The starting design is a nanobody against subunit F of an ATP synthase from Tissierellales. Its three CDR loops lie across a surface of helices, strand and loop.

Target sequence: MISFAISRNRDVLRGLRLSGIDGVFCKDKNDLKTNFLETKEKKNIGLIILTEPDFNEIEEEVTKVKIKNSLPLIVTIPGINGLEDKNFILKYIKDSIGLKI

Starting design: EVQLVESGGGLVQAGGSLRLFCAASGFIVRYTNLSWLRQAPGKRREWVALIFEIGAMHYADSVKDRFTISRDNAKNTVSLQMNSLKPEDTAIYFCARGMGFGPGDDGDYAKYWGQGTQVTVSS

Co-folded model of the target and the binder:
């Protein structure tokens, strides 16, 4: 089971890749929705990572998956800018994976 | 309709405690990140606390160890316990959905927040 990021934010994806988490860049809302709908069906993916802005854009589709209370789990993170602790998001994801998976 | 309604503000002496509440409607708090922000007179709105969907919590350095964010999923509410209050904590406090680490950064900002509740800490 692996974690996978889906985002319109290249910097978030780049930061996650440095920690061994693969992802896909989405150029717009339609691409974001398409990639999410495809990724949620992949059996080897146990965790999908979205930023807050990306979650807000496809909230309906994401909430449908969360309500099922089954794999994949979905973690919504804030962007990695705006606070002094730039590694906080990586620690948060790492702790979430360790606690849930 | 997404709504957030803050309550529990008031006047308190320095060193005192106060508990703020935020009632959410139109969404399920369990599936979202939730924040408290504040705005002192003449100052910019600043982030205070965040509780992630999975329960992890993060605080601004100025309130760390004095404030505690918590969530009640059954009541669809989030709260902020404020202890050891200082006059510098005087502000309007806002509950927000989706606020990460502050407004305007890389687009990670609250889309929804309430009207706020006034907290006044007298010296």
């Amino acid at each position: 089971m692996i974690s996978f990021a889906i985002s319109r934010n290249r910097d978030v994806l780049r930061g996650l890749r440095l920690s061994g988490i693969d992802g896909v860049f989405c150029k717009d809302k339609n691409d974001l929705k398409t990639n999410f709908l495809e990724t949620k069906e992949k059996k080897n993916i146990g965790l999908i990572i979205l930023t807050e802005p990306d979650f807000n854009e496809i909230e309906e589709e994401v909430t449908k998956v969360k309500i099922k209370n089954s794999l994949p789990l979905i973690v919504t993170i804030p962007g990695i800018n705006g606070l002094e602790d730039k590694n906080f998001i990586l620690k948060y994801i790492k702790d979430s994976i360790g606690l849930k998976i | 309709e997404v709504q957030l309604v803050e309550s529990g503000g008031g006047l308190v002496q320095a060193g005192g405690s106060l508990r703020l509440f935020c009632a959410a409607s139109g969404f399920i708090v369990r599936y979202t990140n939730l924040s408290w922000l504040r705005q002192a007179p003449g100052k910019r709105r600043e982030w205070v606390a965040l509780i992630f969907e999975i329960g992890a919590m993060h605080y601004a350095d100025s309130v760390k160890d004095r404030f505690t964010i918590s969530r009640d999923n059954a009541k669809n509410t989030v709260s902020l316990q404020m202890n050891s209050l200082k006059p510098e904590d005087t502000a309007i406090y806002f509950c927000a959905r989706g606020m990460g680490f502050g407004p305007g950064d890389d687009g990670d900002y609250a889309k929804y927040w309430g009207q706020g509740t006034q907290v006044t800490v007298s010296s």

All structures and effects here are computed, not measured, and rest on how favorable a predicted interface looks. Numbering is sequential along each chain, not by an antibody scheme.

In CDR1, Y31 lies against target K66 and I67, while N33 hydrogen-bonds to target E52 and the backbone of T76. In CDR2, F52 meets target F88 and Y92, E53 forms a salt bridge with target K66, I54 touches target S96 and K100, and H58 rests on target F88. In CDR3, R97 pairs with target E59, F101 contacts target P78 and F88, and K111 meets target N56.

## G98->Y

This replacement is expected to hurt. Binder G98, in CDR3, only grazes target E52, and with tyrosine there the nanobody cannot be placed reliably, so no new contacts can be read. The starting design remains the parent.

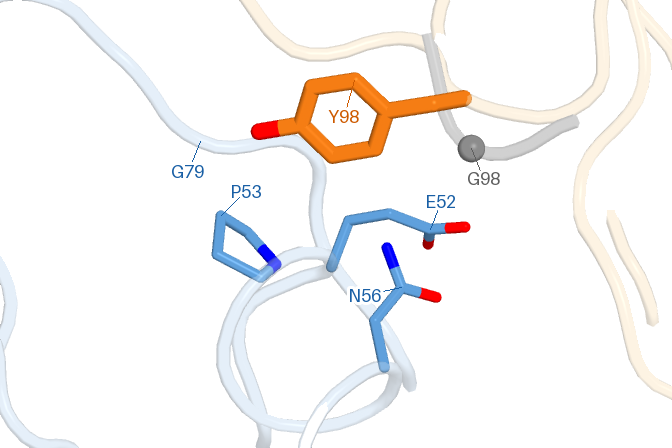
G98->Y, with the old residue gray, the new one orange and target E52, P53, N56 and G79 blue. Each close-up shows one of several predicted models, with close polar atoms joined by dashes; the description keeps to bonds found in a majority of the models.

## G98->H

Histidine at the same position is also expected to hurt. The binding pose again becomes uncertain, perhaps because a ring does not fit so near target E52. The parent keeps glycine.

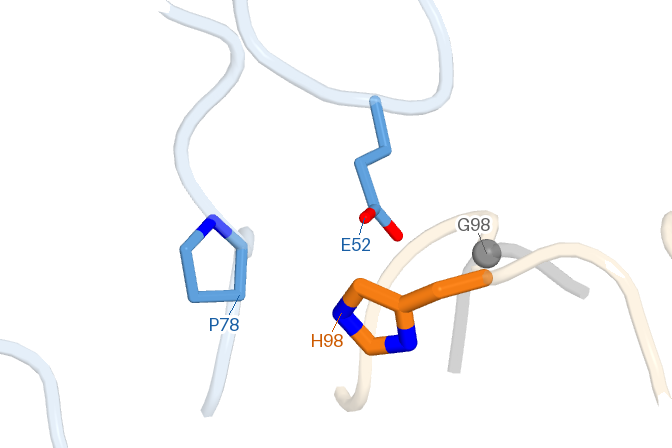
G98->H with target E52 and P78.

## I54->F

Phenylalanine here is expected to help greatly. Binder I54 touches target S96 and K100, whereas F54 nestles against target L73, V75, Y92 and L99 and makes a backbone hydrogen bond to Y92. The ring probably fills a hydrophobic patch between strand and helix. The pose shifts, bringing binder T32 onto target F55 and binder F52 onto target I89, while binder F101 leaves target P78 and F88. This candidate becomes the parent.

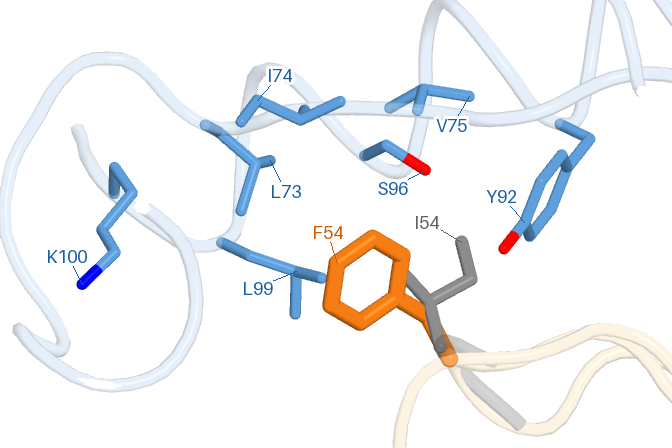
I54->F among target L73, V75, Y92, S96, L99 and K100.

## F54->M

Methionine is expected to hurt badly. It keeps the contact and backbone hydrogen bond with target Y92 but loses L73, V75 and L99. A flexible hydrophobic chain seems unable to cover this patch as a broad ring does, and F54 stays.

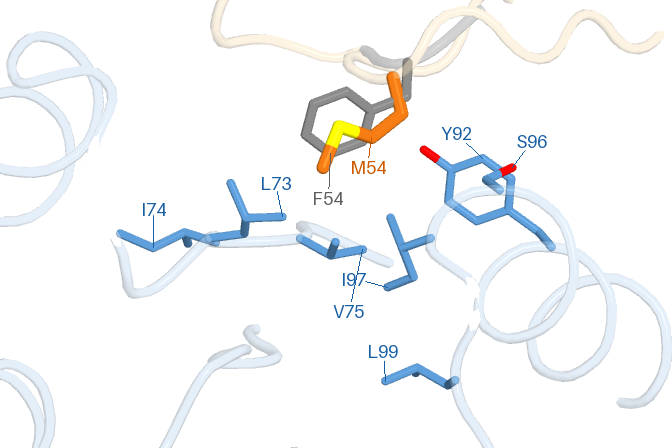
F54->M with target L73, V75, Y92 and L99.

## Y31->L

Little change is expected from this CDR1 replacement. Binder Y31 lies against target K66 and I67; leucine loses I67 but keeps K66 and adds a backbone hydrogen bond to it. The loss and gain may cancel. The parent retains tyrosine.

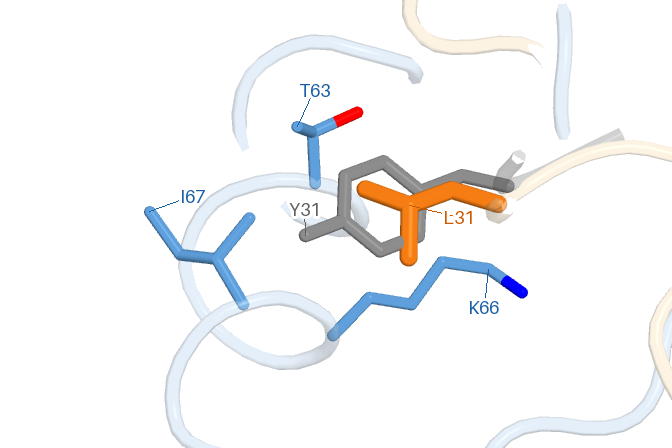
Y31->L beside target T63, K66 and I67.

## E53->Y

This candidate is expected to hurt the design severely and is dropped. Tyrosine trades the salt bridge with target K66 for packing against K66 and I74 and a hydrogen bond to the I74 backbone. The nanobody moves, and binder N33 loses its hydrogen bonds to target E52 and T76. The new contacts apparently cannot repay the loss of these polar anchors.

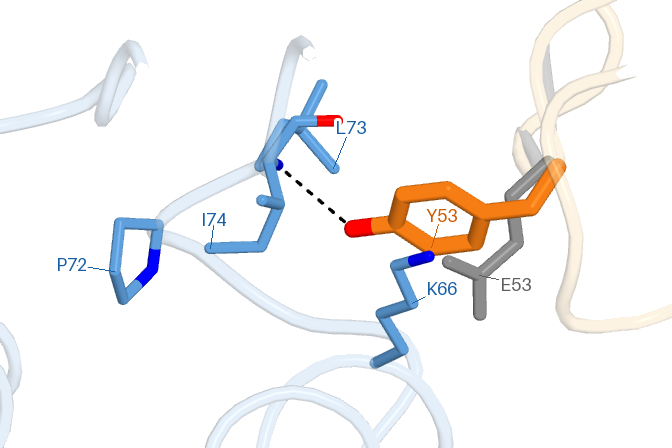
E53->Y with target K66 and I74, the old binder laid onto the new pose.

## F27->N

Asparagine is expected to be about neutral. Binder F27 only brushes target E59, and N27 finds no lasting partner, which suggests that this CDR1 position is peripheral. Binder A56 picks up target F88, but the replacement is not kept.

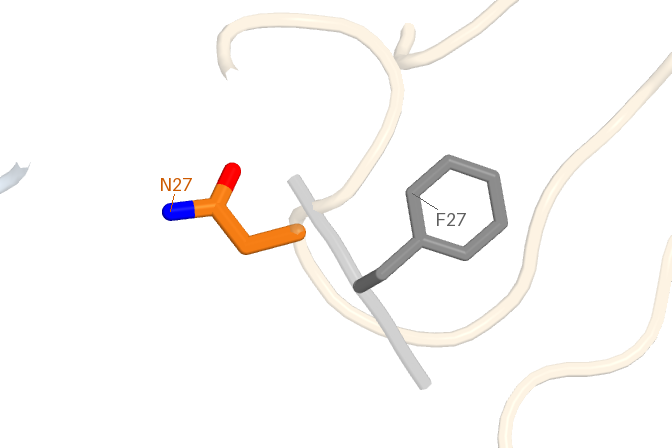
F27->N, the old binder laid onto the new pose, with no target residue near enough to draw.

## G98->K

Lysine is expected to hurt a great deal. Like glycine, it hardly meets target E52, so the opposite charges yield no salt bridge, and the pose moves. The contacts do not explain the size of the loss. Since tyrosine and histidine also fare poorly, the loop may need the small size or backbone freedom of G98, which stays.

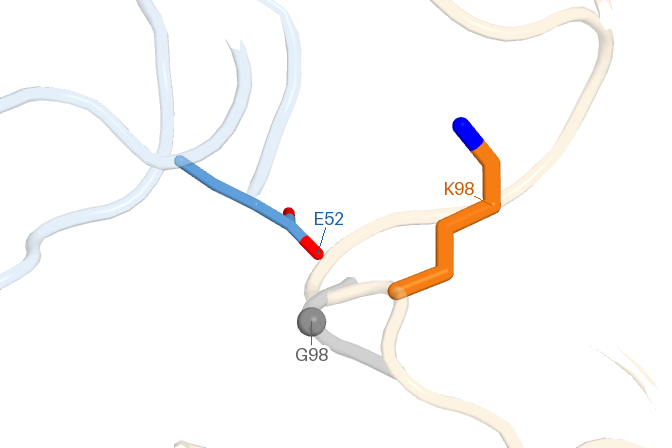
G98->K beside target E52.

## M57->T

No real difference is expected here. Methionine and threonine both make only glancing contact with target F88, so this CDR2 side chain probably contributes little. The parent is unchanged.

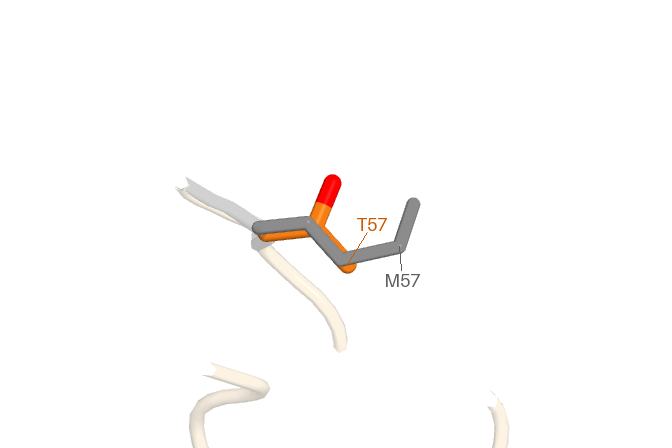
M57->T, with no target residue close enough to show.

## T32->F

This replacement is expected to help. Binder T32 already rests against target F55, and phenylalanine keeps that contact while extending to target E59, a helical turn away. The larger ring plausibly covers more of the helix face and suits its aromatic neighbor. F32 joins F54 in the new parent.

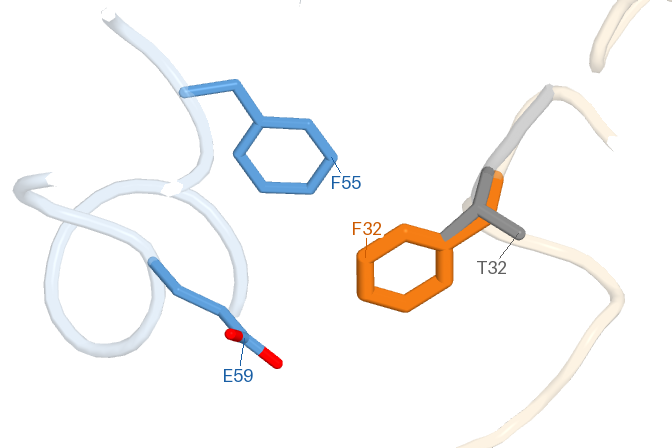
T32->F against target F55 and E59.

## F54->I

Returning to isoleucine is expected to hurt sharply. It reaches target S96 and L99 but gives up L73, V75 and Y92, including the backbone hydrogen bond. The pose changes, and binder F52 loses target P78 and I89. As with methionine, hydrophobicity without the ring's shape appears insufficient. F54 is retained.

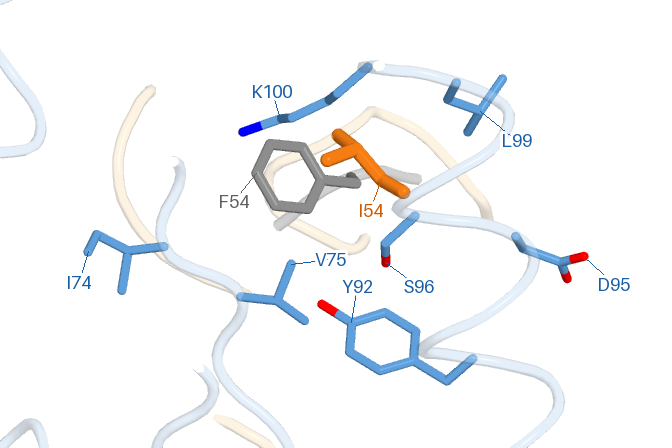
F54->I with target V75, Y92, S96 and L99.

## F52->K

A lysine here is expected to hurt heavily. In the parent, binder F52 sits within a nonpolar cluster of target P78, L83, F88, I89 and Y92. Lysine holds only Y92 and hydrogen-bonds to target S96 in an altered pose, where binder N33 loses its bond to target T76. The cluster is probably a poor home for a charge, and the candidate is set aside.

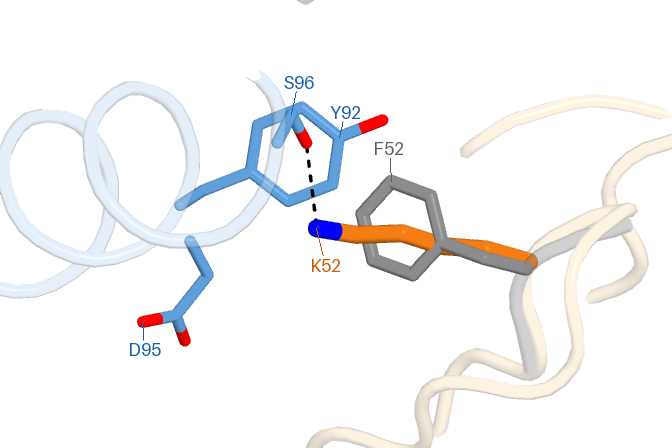
F52->K with target Y92, D95 and S96, the old binder laid onto the new pose.

## E53->L

Leucine is expected to hurt greatly. The salt bridge to target K66 gives way to faint contact with target K66, I74 and Y92, and a new salt bridge between binder K111 and target E59 does not rescue the candidate. With leucine and tyrosine both costly, the negative charge seems to be what matters. E53 stays.

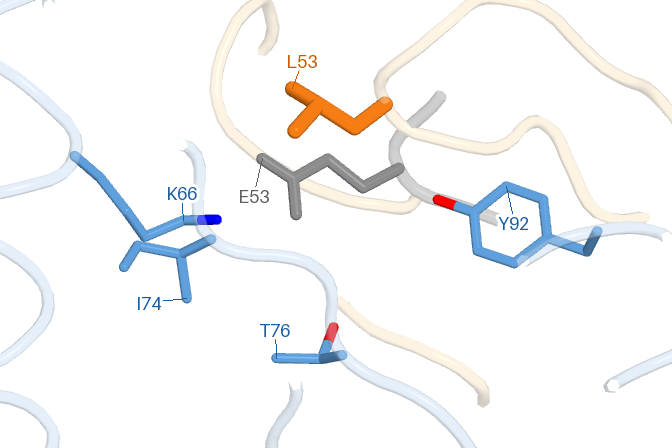
E53->L with target K66, I74, T76 and Y92.

## H58->L

This replacement is expected to hurt and is not carried forward. Binder H58 contacts target L83 and F88, while leucine keeps only F88. As the nanobody resettles, CDR3 gains contacts around target E52, but binder F32 loses target E59 and binder R97 loses its hydrogen bond to target N56. Histidine's flat, polar ring may help set the orientation.

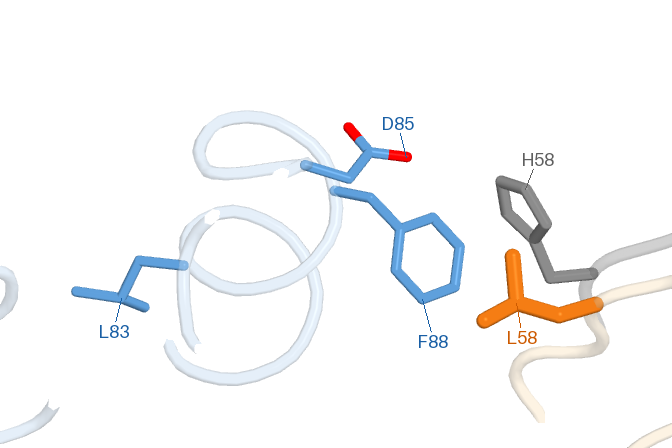
H58->L near target L83, D85 and F88.

## F52->Y

Tyrosine is expected to hurt severely, although it adds only a hydroxyl. It stays against target Y92 but loses P78, L83, F88 and I89, just as lysine does. Both results suggest that this site resists burying a polar group. The parent keeps F52.

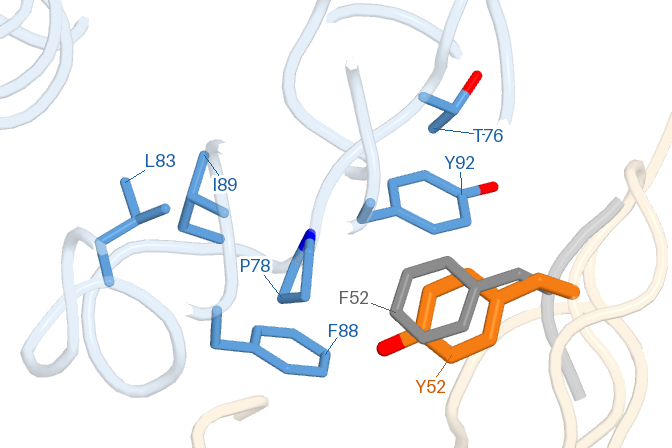
F52->Y among target P78, L83, F88, I89 and Y92.

## P103->L

This CDR3 replacement is expected to neither help nor hurt. Proline skims target N81, and leucine skims N81 and G82, so neither appears to bear much of the interface. P103 remains.

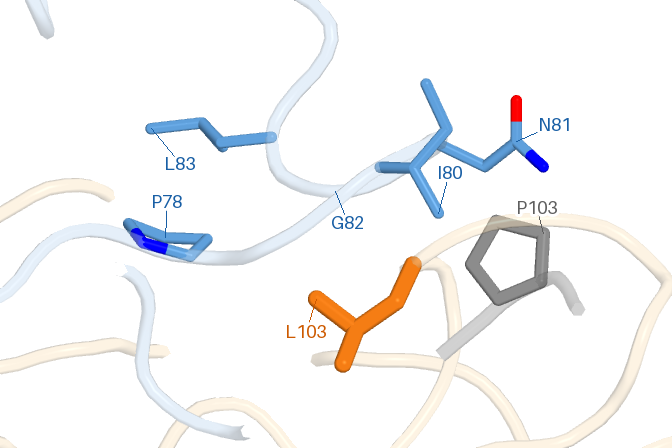
P103->L near target N81 and G82.

## M99->A

Alanine is expected to help. It keeps the backbone hydrogen bond to target E52 while shedding methionine's packing against target P78, G82 and L83. Binder W47 and H58 also lose target L83, and binder F52 loses target I89. In exchange, binder F101, Y109 and K111 gain target D85, E52 and N56, respectively. The smaller side chain may let CDR3 settle more favorably, though the contacts alone do not establish this. A99 is carried forward.

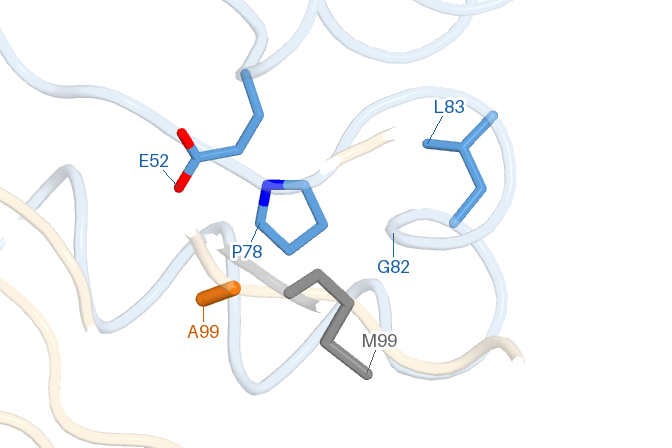
M99->A with target E52, P78, G82 and L83.

## The resulting design

The best candidate combines T32->F, I54->F and M99->A. Together they are expected to help greatly relative to the start, and the interface is predicted with confidence.

Final design: EVQLVESGGGLVQAGGSLRLFCAASGFIVRYFNLSWLRQAPGKRREWVALIFEFGAMHYADSVKDRFTISRDNAKNTVSLQMNSLKPEDTAIYFCARGAGFGPGDDGDYAKYWGQGTQVTVSS

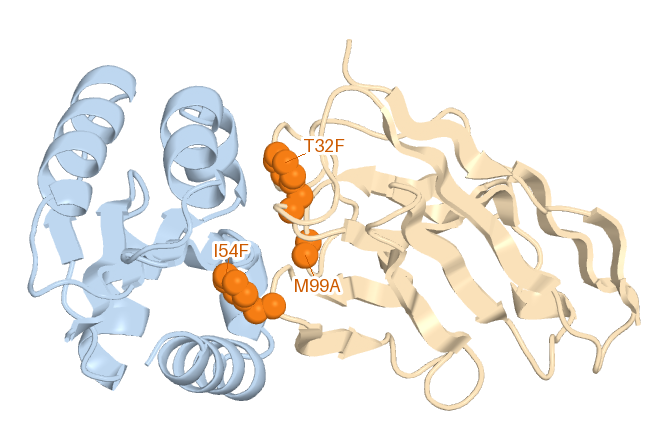
The final complex, with the target pale blue, the binder pale orange and side chains that differ from the start as orange spheres.

## What this target wants

The predictions favor a CDR2 with an acid between two nonpolar rings. Binder F52 lies against target P78, F88 and Y92, binder E53 pairs with target K66, and binder F54 covers target V75, Y92 and L99. Nearby, histidine is preferred to leucine at binder position 58, where it ends up touching target F88 and hydrogen-bonding to target D85.

In CDR1, they favor an aromatic residue at position 32, against target F55 and E59. In CDR3, they favor small residues, G98 and A99, with F101 lying along the target around P78 and D85. Binder N33 and R97 supply polar links to target E52 and E59, respectively, though neither is varied here. Binder positions 27, 31, 57 and 103 each tolerate the one replacement tried.

The predictions disfavor a charge or hydroxyl at binder position 52, loss of the acid at 53, aliphatic substitutes for the ring at 54, and bulky side chains at 98.